Researcher: The target is a carboxymuconolactone decarboxylase family protein, with this sequence: MPFGGSLARRESELVILTVATERRCEYEREHHRLLGRRAGLTPAEIEGILADETVASLSPREQVLRESARVLVRTKDLDDVQWAALRRMTTEREAIELLLLVGHYDVLATTLTTLRLEPDKHR

The starting binder is a nanobody: QVQLQESGGGLVQAGGSLRLSCAASGRNLSILFAGWYRQAPGKERELVATITFSGHTNYADSVRGRFTIARDNAKNTVYLQMNSLNPEDTAVYYCNAILLNLDDDDIDNYWGQGTQVTVSS

The two are predicted to dock like this:
């Protein structure tokens, strides 16, 4: 990003995997398993996220990003405490990027599920 | 000045129950994430249960169905209800939390000092 910084690729993939898990979208889960590894998430971290389990190795900032994504998918909003936690850990630009990223992958999950699109050719 | 204060540990017969409490002391705090860990003599500390700021919970397989983690946001307190205790549950139990301090916007990770749970046969 030319000004104010943006979410790192690791952080974006963490958020995407969280949305994919909440939506149970197999296409997004499989595609972003590889992309998450390339972005610096360990296999243990990726599998923990996809299993909707505690991933203790995530930093406080990463824990807040992951949980914010979960809440946004489930409730479409953050309450004042949740928003404060996010804003303490992010710039305004990064927080807006998170909202848009979650929204994008939530819509994509709906689209893929409705169209019955499956993970790419395997076999 | 921020501290986690554990209580509720003690000695209990196998099959019994205990309720652990972990209160965050300090002004203007919110618990973002909390959990209970335990460490038996000669073993490494292990995860028991966690709860997030949306109320999402996770449990170790060894306690699932017997232990329940809950939070009371008004009291800044996290509870661990432990039912059907057996001798293997004997350990020091530690509260862990990521707290938001609204006075200075600090977010950090805190541990309690631990509370002993002893389950006798």
């Amino acid at each position: 990003m030319p000004f104010g910084g943006s979410l790192a690729r690791r952080e974006s993939e963490l958020v995407i995997l969280t949305v994919a898990t909440e939506r149970r979208c197999e296409y997004e889960r499989e595609h972003h398993r590889l992309l998450g590894r390339r972005a610096g998430l360990t296999p243990a971290e990726i599998e923990g996220i996809l299993a909707d389990e505690t991933v203790a190795s995530l930093s406080p900032r990463e824990q807040v990003l992951r949980e914010s994504a979960r809440v946004l998918v489930r409730t479409k909003d953050l309450d004042d405490v949740q928003w404060a936690a996010l804003r303490r850990m992010t710039t305004e630009r990064e927080a807006i990027e998170l909202l848009l990223l979650v929204g994008h992958y939530d819509v994509l999950a709906t689209t893929l599920t409705t169209l019955r699109l499956e993970p790419d050719k395997h076999r | 000045q921020v501290q986690l204060q554990e209580s509720g540990g003690g000695l209990v017969q196998a099959g019994g129950s205990l309720r652990l409490s972990c209160a965050a002391s300090g002004r203007n705090l919110s618990i973002l994430f909390a959990g209970w860990y335990r460490q038996a003599p000669g073993k490494e500390r292990e995860l028991v249960a966690t709860i997030t700021f949306s109320g999402h919970t996770n449990y170790a397989d060894s306690v699932r169905g017997r232990f329940t983690i809950a939070r009371d946001n008004a009291k800044n307190t996290v509870y661990l209800q432990m039912n059907s205790l057996n001798p293997e549950d004997t350990a020091v139990y530690y509260c862990n939390a990521i707290l938001l301090n609204l006075d200075d916007d600090d977010i950090d990770n805190y541990w309690g000092q631990g509370t002993q749970v002893t389950v006798s046969s």

How does it sit on the target?

Modeller: It has no reliably predicted placement, so its contacts are unknown. All structures and binding changes here are computed, not measured. Residues are numbered sequentially along each chain, without an antibody scheme.

Researcher: With that design as the baseline, what does T50V in CDR2 do?

Modeller: It is expected to reduce affinity. Valine replaces threonine's hydroxyl with a methyl, so a polar group may matter here, but neither design is placed well enough to show why.

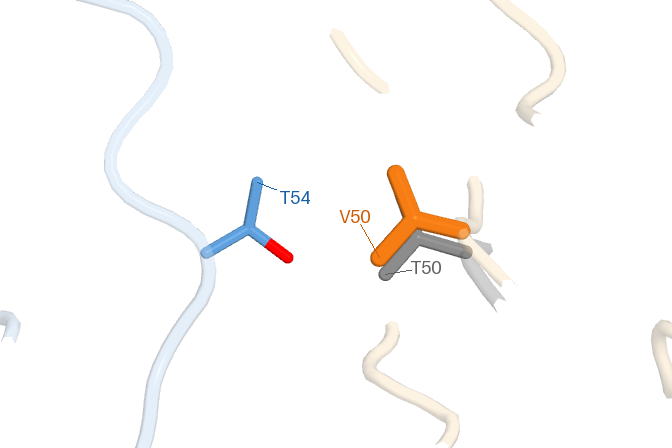
T50V near target T54, with the old side chain gray, the new one orange and the target blue. Throughout, dashed lines are the polar contacts of just the one model drawn; only those that persist from model to model count as bonds in the text.

Researcher: What about S54D/N58V, also in CDR2?

Modeller: Affinity is expected to fall. The pair adds a negative charge and removes an amide, but the placement stays uncertain and neither mutation can be singled out.

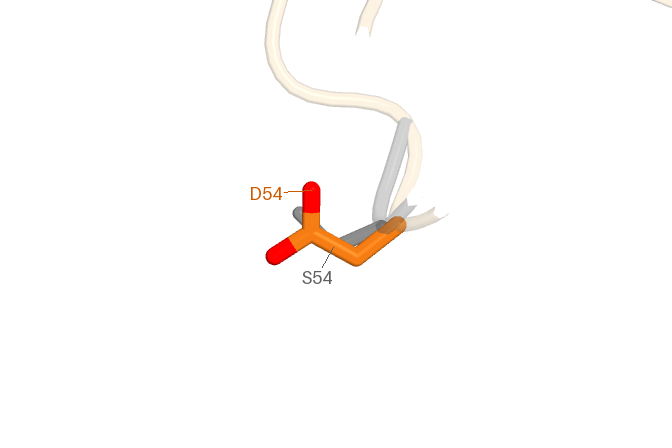
S54D, with the old binder laid onto the new pose and no target residue close enough to draw.

Researcher: And F33P/D106A, in CDR1 and CDR3?

Modeller: This pair is also expected to reduce affinity. Proline constrains the backbone and alanine removes a charge, though there are no dependable contacts to test either explanation.

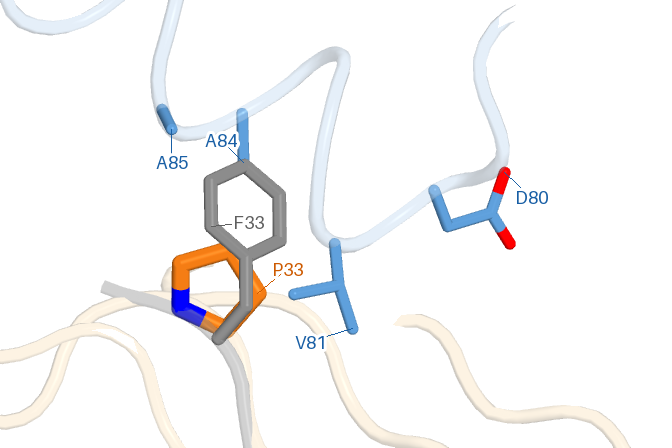
F33P near target D80, V81, A84 and A85, with the old binder laid onto the new pose.

Researcher: How does F33M fare alone?

Modeller: Trading the ring for a flexible hydrophobic chain is expected to reduce affinity. The binding position remains unresolved, as does the cause.

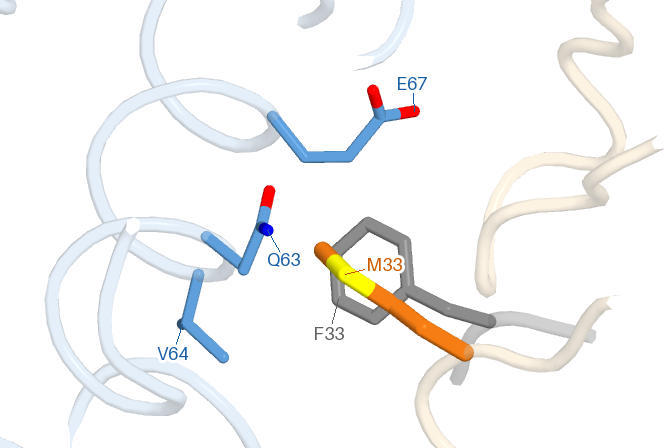
F33M beside target Q63, V64 and E67.

Researcher: What happens with F53Y, which adds a hydroxyl to a CDR2 ring?

Modeller: It is expected to enhance affinity greatly, and this design becomes the baseline. The nanobody now has a well-defined position, with its Y53 hydrogen bonding to target D79 and resting against D79, V81 and Q82. The hydroxyl probably anchors the loop to the carboxylate, while the ring supplies a broad packing surface.

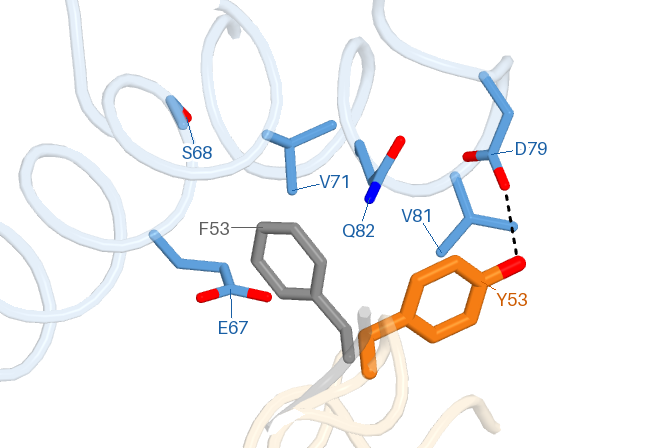
F53Y among target residues including D79, V81 and Q82.

Researcher: What do the residues changed in N58R/I107V touch, and what follows?

Modeller: Binder N58 hydrogen bonds to the backbone of target D52 and lies against E53, while I107 in CDR3 contacts target A85, R88 and M89. Predicted affinity is about the same, so the baseline stays. R58 keeps the backbone bond and forms a salt bridge with target E53, but V107 reaches only M89. A gain may offset a loss, or both may matter little.

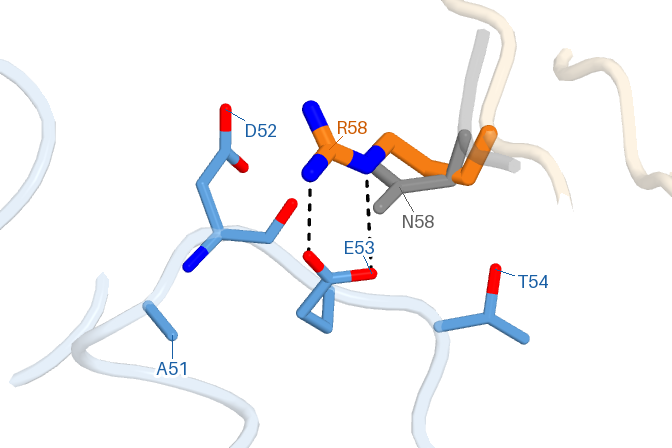
N58R beside target A51, D52, E53 and T54.

Researcher: Suppose N58G removes that side chain facing target D52 and E53.

Modeller: Little change in affinity is expected, and N58 is retained. Glycine only grazes target T54, but other contacts appear: binder S54's backbone bonds to target E67, binder H56 bonds to target D52's backbone, and binder R64 forms a salt bridge with target E53. These may compensate for the missing amide.

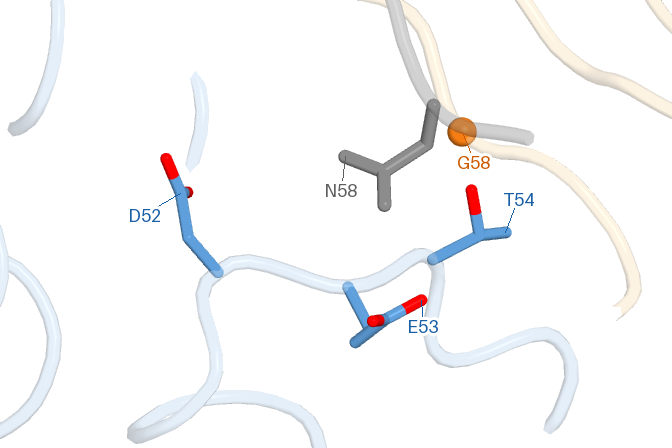
N58G beside target D52, E53 and T54.

Researcher: What about I98V in CDR3?

Modeller: I98 sits against target P60 and Q63. Shortening it is expected to enhance affinity, so I98V joins F53Y in the baseline. Valine makes no consistent contact with the target, which leaves the gain unexplained by its contacts. Isoleucine's particular shape may fit this loop less comfortably.

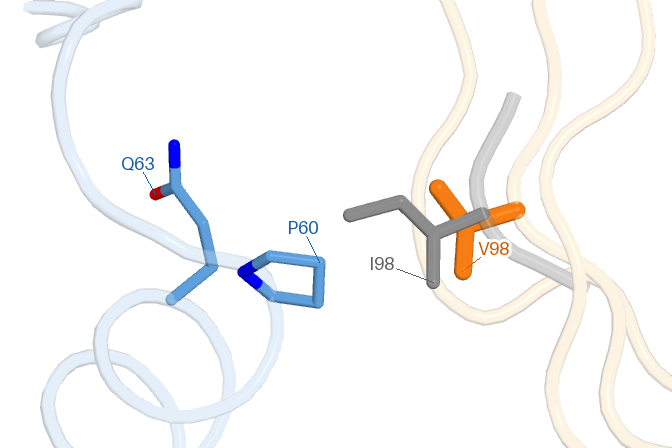
I98V near target P60 and Q63.

Researcher: How does F33W/Y53E compare with that baseline?

Modeller: Binder F33 lies against target Q63, V64 and E67, and Y53 holds the patch around target D79. The pair is expected to reduce affinity sharply, and the binder loses its defined placement. Glutamate may be repelled by D79, and tryptophan may be too bulky, but their effects cannot be separated.

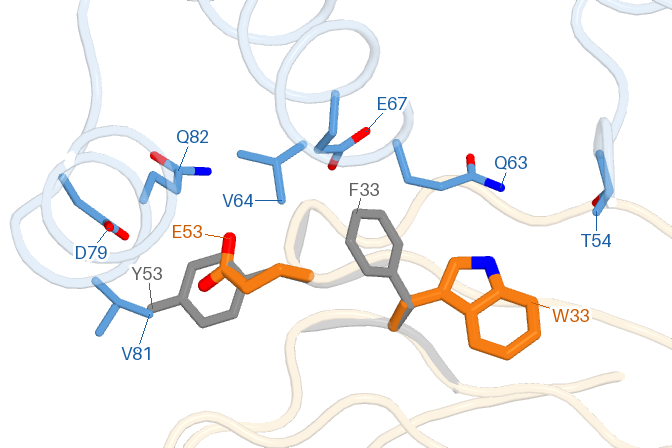
F33W/Y53E laid onto the earlier pose, near target Q63, V64, E67, D79, V81 and Q82.

Researcher: And H56D in CDR2?

Modeller: H56 hydrogen bonds to both the backbone and side chain of target D52, and nestles against D52 and R70. A large reduction in affinity is expected, with no reliable placement left. Aspartate is shorter and would face another carboxylate, so it probably exchanges hydrogen bonds for repulsion, despite the nearby arginine.

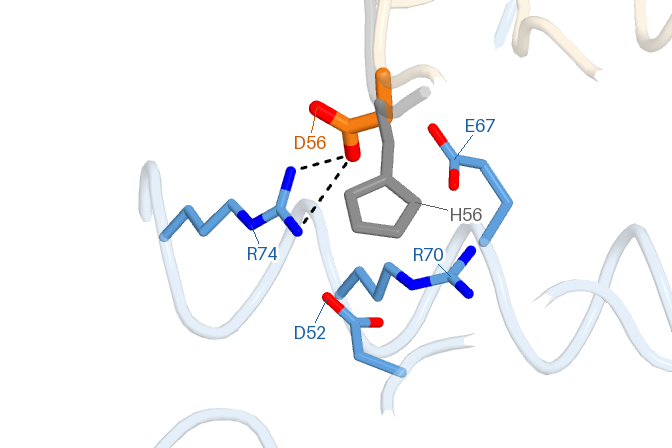
H56D among target D52, E67, R70 and R74.

Researcher: What if F33V replaces the ring beside target Q63, V64 and E67?

Modeller: That is expected to reduce affinity greatly, and the pose becomes uncertain. A small, branched side chain may fail to fill the ring's space or support the neighbouring loops.

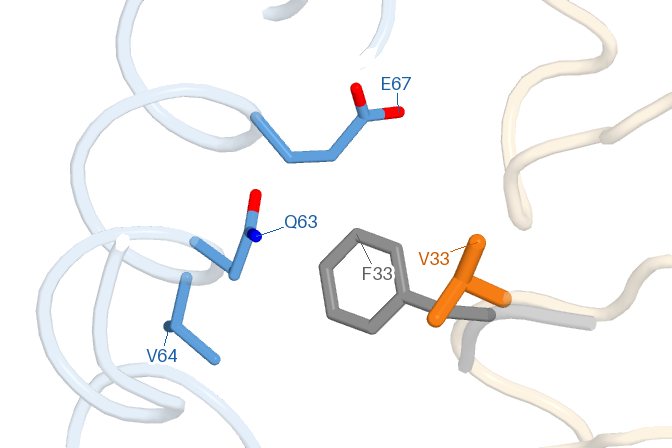
F33V beside target Q63, V64 and E67.

Researcher: What does L32R/Y53V do?

Modeller: L32 in CDR1 touches target A85, while Y53 engages target D79, V81 and Q82. Expected affinity drops steeply, and the binder can no longer be placed with confidence. Arginine brings charge to a small hydrophobic contact, and valine has neither ring nor hydroxyl. Either could be responsible.

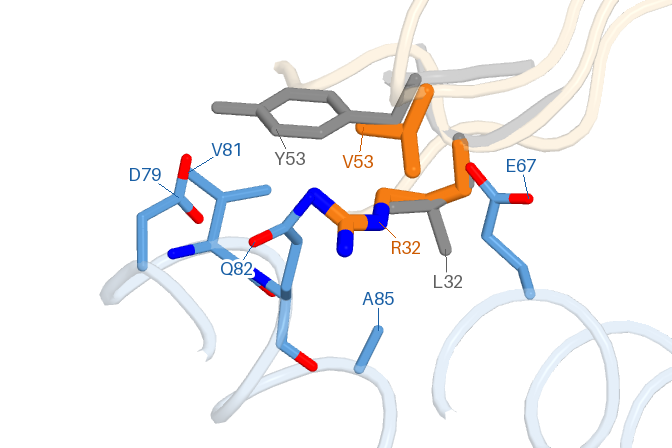
L32R/Y53V laid onto the earlier pose, near target E67, D79, V81, Q82 and A85.

Researcher: Take F33T/H56E, changing the ring by target V64 and the histidine bonded to target D52.

Modeller: Together they are expected to reduce affinity greatly, leaving no settled pose. This echoes the single mutations at both positions: losing the ring and putting an acid beside target D52 may each contribute.

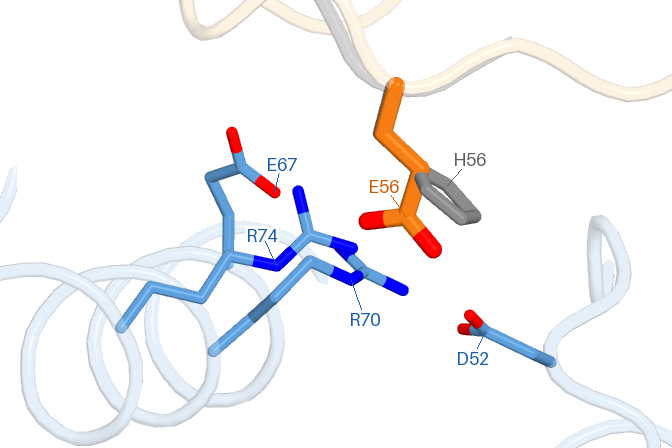
H56E laid onto the earlier pose, among target D52, E67, R70 and R74.

Researcher: How about Y53D alone, at the contact with target D79, V81 and Q82?

Modeller: A large loss of affinity is expected, and the placement is again unclear. Aspartate lacks the ring, ordinarily cannot donate tyrosine's hydrogen bond, and probably repels D79. Given the phenylalanine result too, this site appears to favor a ring and a donor together.

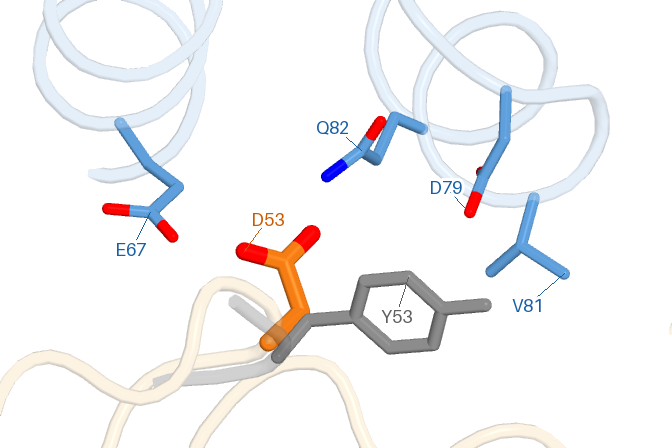
Y53D laid onto the earlier pose, near target E67, D79, V81 and Q82.

Researcher: What comes of V98L/D104E in CDR3?

Modeller: Neither V98 nor D104 touches the target consistently. The pair is expected to enhance affinity, and both mutations enter the baseline. L98 reaches target P60, while E104 still has no regular partner. Elsewhere, binder L100 gains contact with target A85, and binder F33 loses its contacts with target Q63, V64 and E67. Leucine branches farther from the backbone than valine or isoleucine and may seat the loop better, but no design isolates it from D104E.

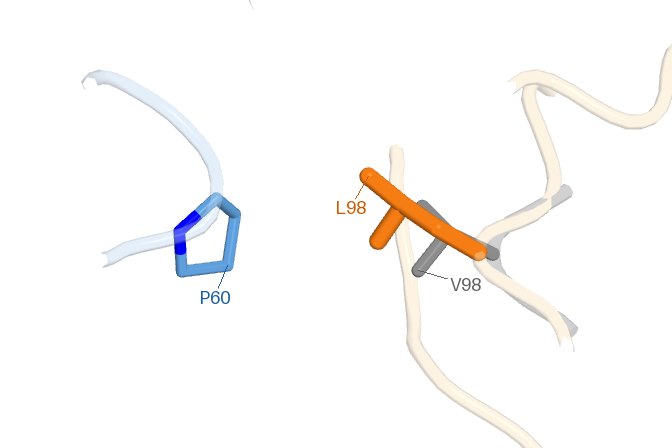
V98L beside target P60.

Researcher: And N101D, in the same loop?

Modeller: N101 has no lasting target contact. The mutation is expected to leave affinity essentially unchanged and is not carried forward. D101 finds no partner either, which may be why its charge is tolerated. Binder L100 picks up target A84 without evident benefit.

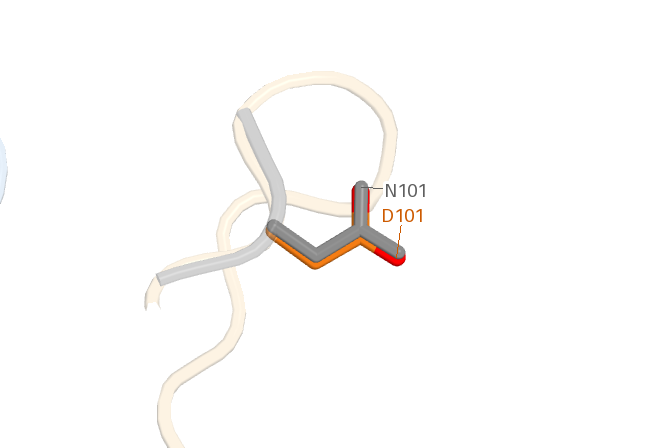
N101D, with no target residue close enough to draw.

Researcher: What about S30A/N109Q?

Modeller: S30 in CDR1 just brushes target V81, and N109 in CDR3 makes no stable contact. The pair is expected to reduce affinity. The replacements contact the target much as before, but binder S54 loses its backbone bond to target E67, and binder H56 no longer packs against target D52. The effect may therefore be indirect, through a shift in CDR2, and could stem from either mutation.

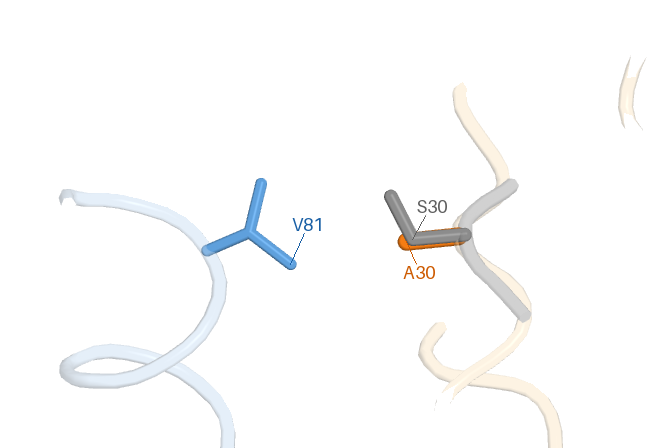
S30A near target V81.

Researcher: How does S54K in CDR2 fare?

Modeller: S54 hydrogen bonds to target E67 through both its backbone and its hydroxyl. Lysine is expected to reduce affinity greatly, and no dependable pose remains. Although its charge looks complementary to glutamate, its long chain probably cannot reproduce serine's close bonding geometry.

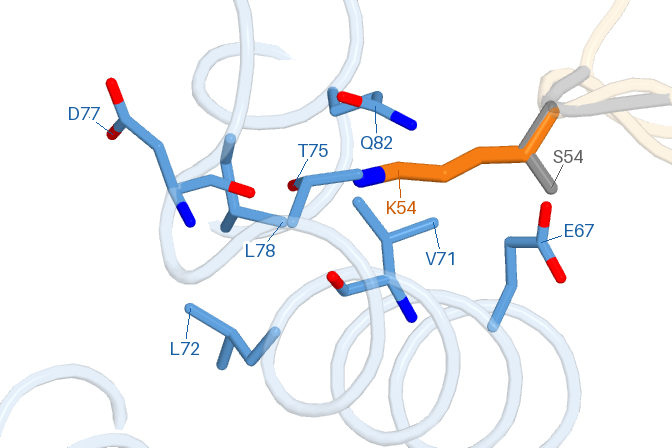
S54K laid onto the earlier pose, among target residues including E67, V71, L72 and T75.

Researcher: Which design is best overall?

Modeller: The one carrying F53Y/I98L/D104E relative to the start. These mutations together are expected to enhance affinity greatly, and the interface is confidently predicted. Its sequence is: QVQLQESGGGLVQAGGSLRLSCAASGRNLSILFAGWYRQAPGKERELVATITYSGHTNYADSVRGRFTIARDNAKNTVYLQMNSLNPEDTAVYYCNALLLNLDEDDIDNYWGQGTQVTVSS

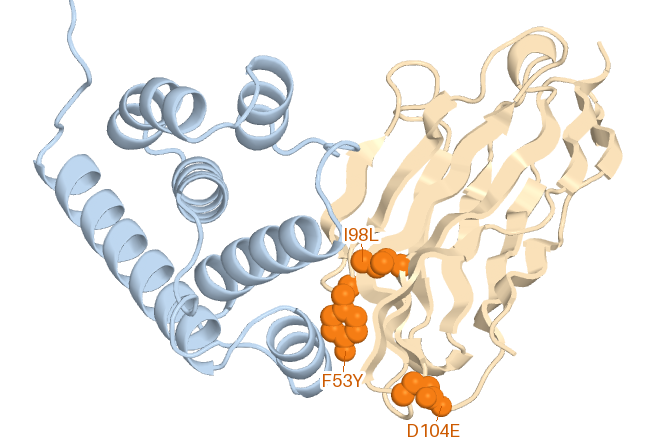
The final complex, with the target pale blue, the binder pale orange and side chains that differ from the start as orange spheres.

Researcher: What does this target want from a binder?

Modeller: The predictions favor a CDR2 that offers hydrogen bonds to the target's acidic residues. That means tyrosine at binder position 53 for target D79, small hydroxyl side chains at 52 and 54 for target E67, and histidine at 56 for target D52, where it also reaches R70 and R74. Binder T50 bonds to target T54, which framework L47 also touches. Position 58 is more tolerant.

Hydrophobic side chains supply much of the remaining modelled interface: binder L98 meets target P60, L32 and L100 meet target A85, and I107 lies across target A85, R88 and M89. Target R88 also takes a salt bridge from binder D106 and a backbone hydrogen bond from D105. Several of these positions are never varied alone, so their individual importance is uncertain.

The predictions disfavor acids at binder positions 53 and 56, lysine at 54 and valine at 50. They also favor keeping F33: although it loses its target contacts in the final design, every earlier design replacing it has lower expected affinity.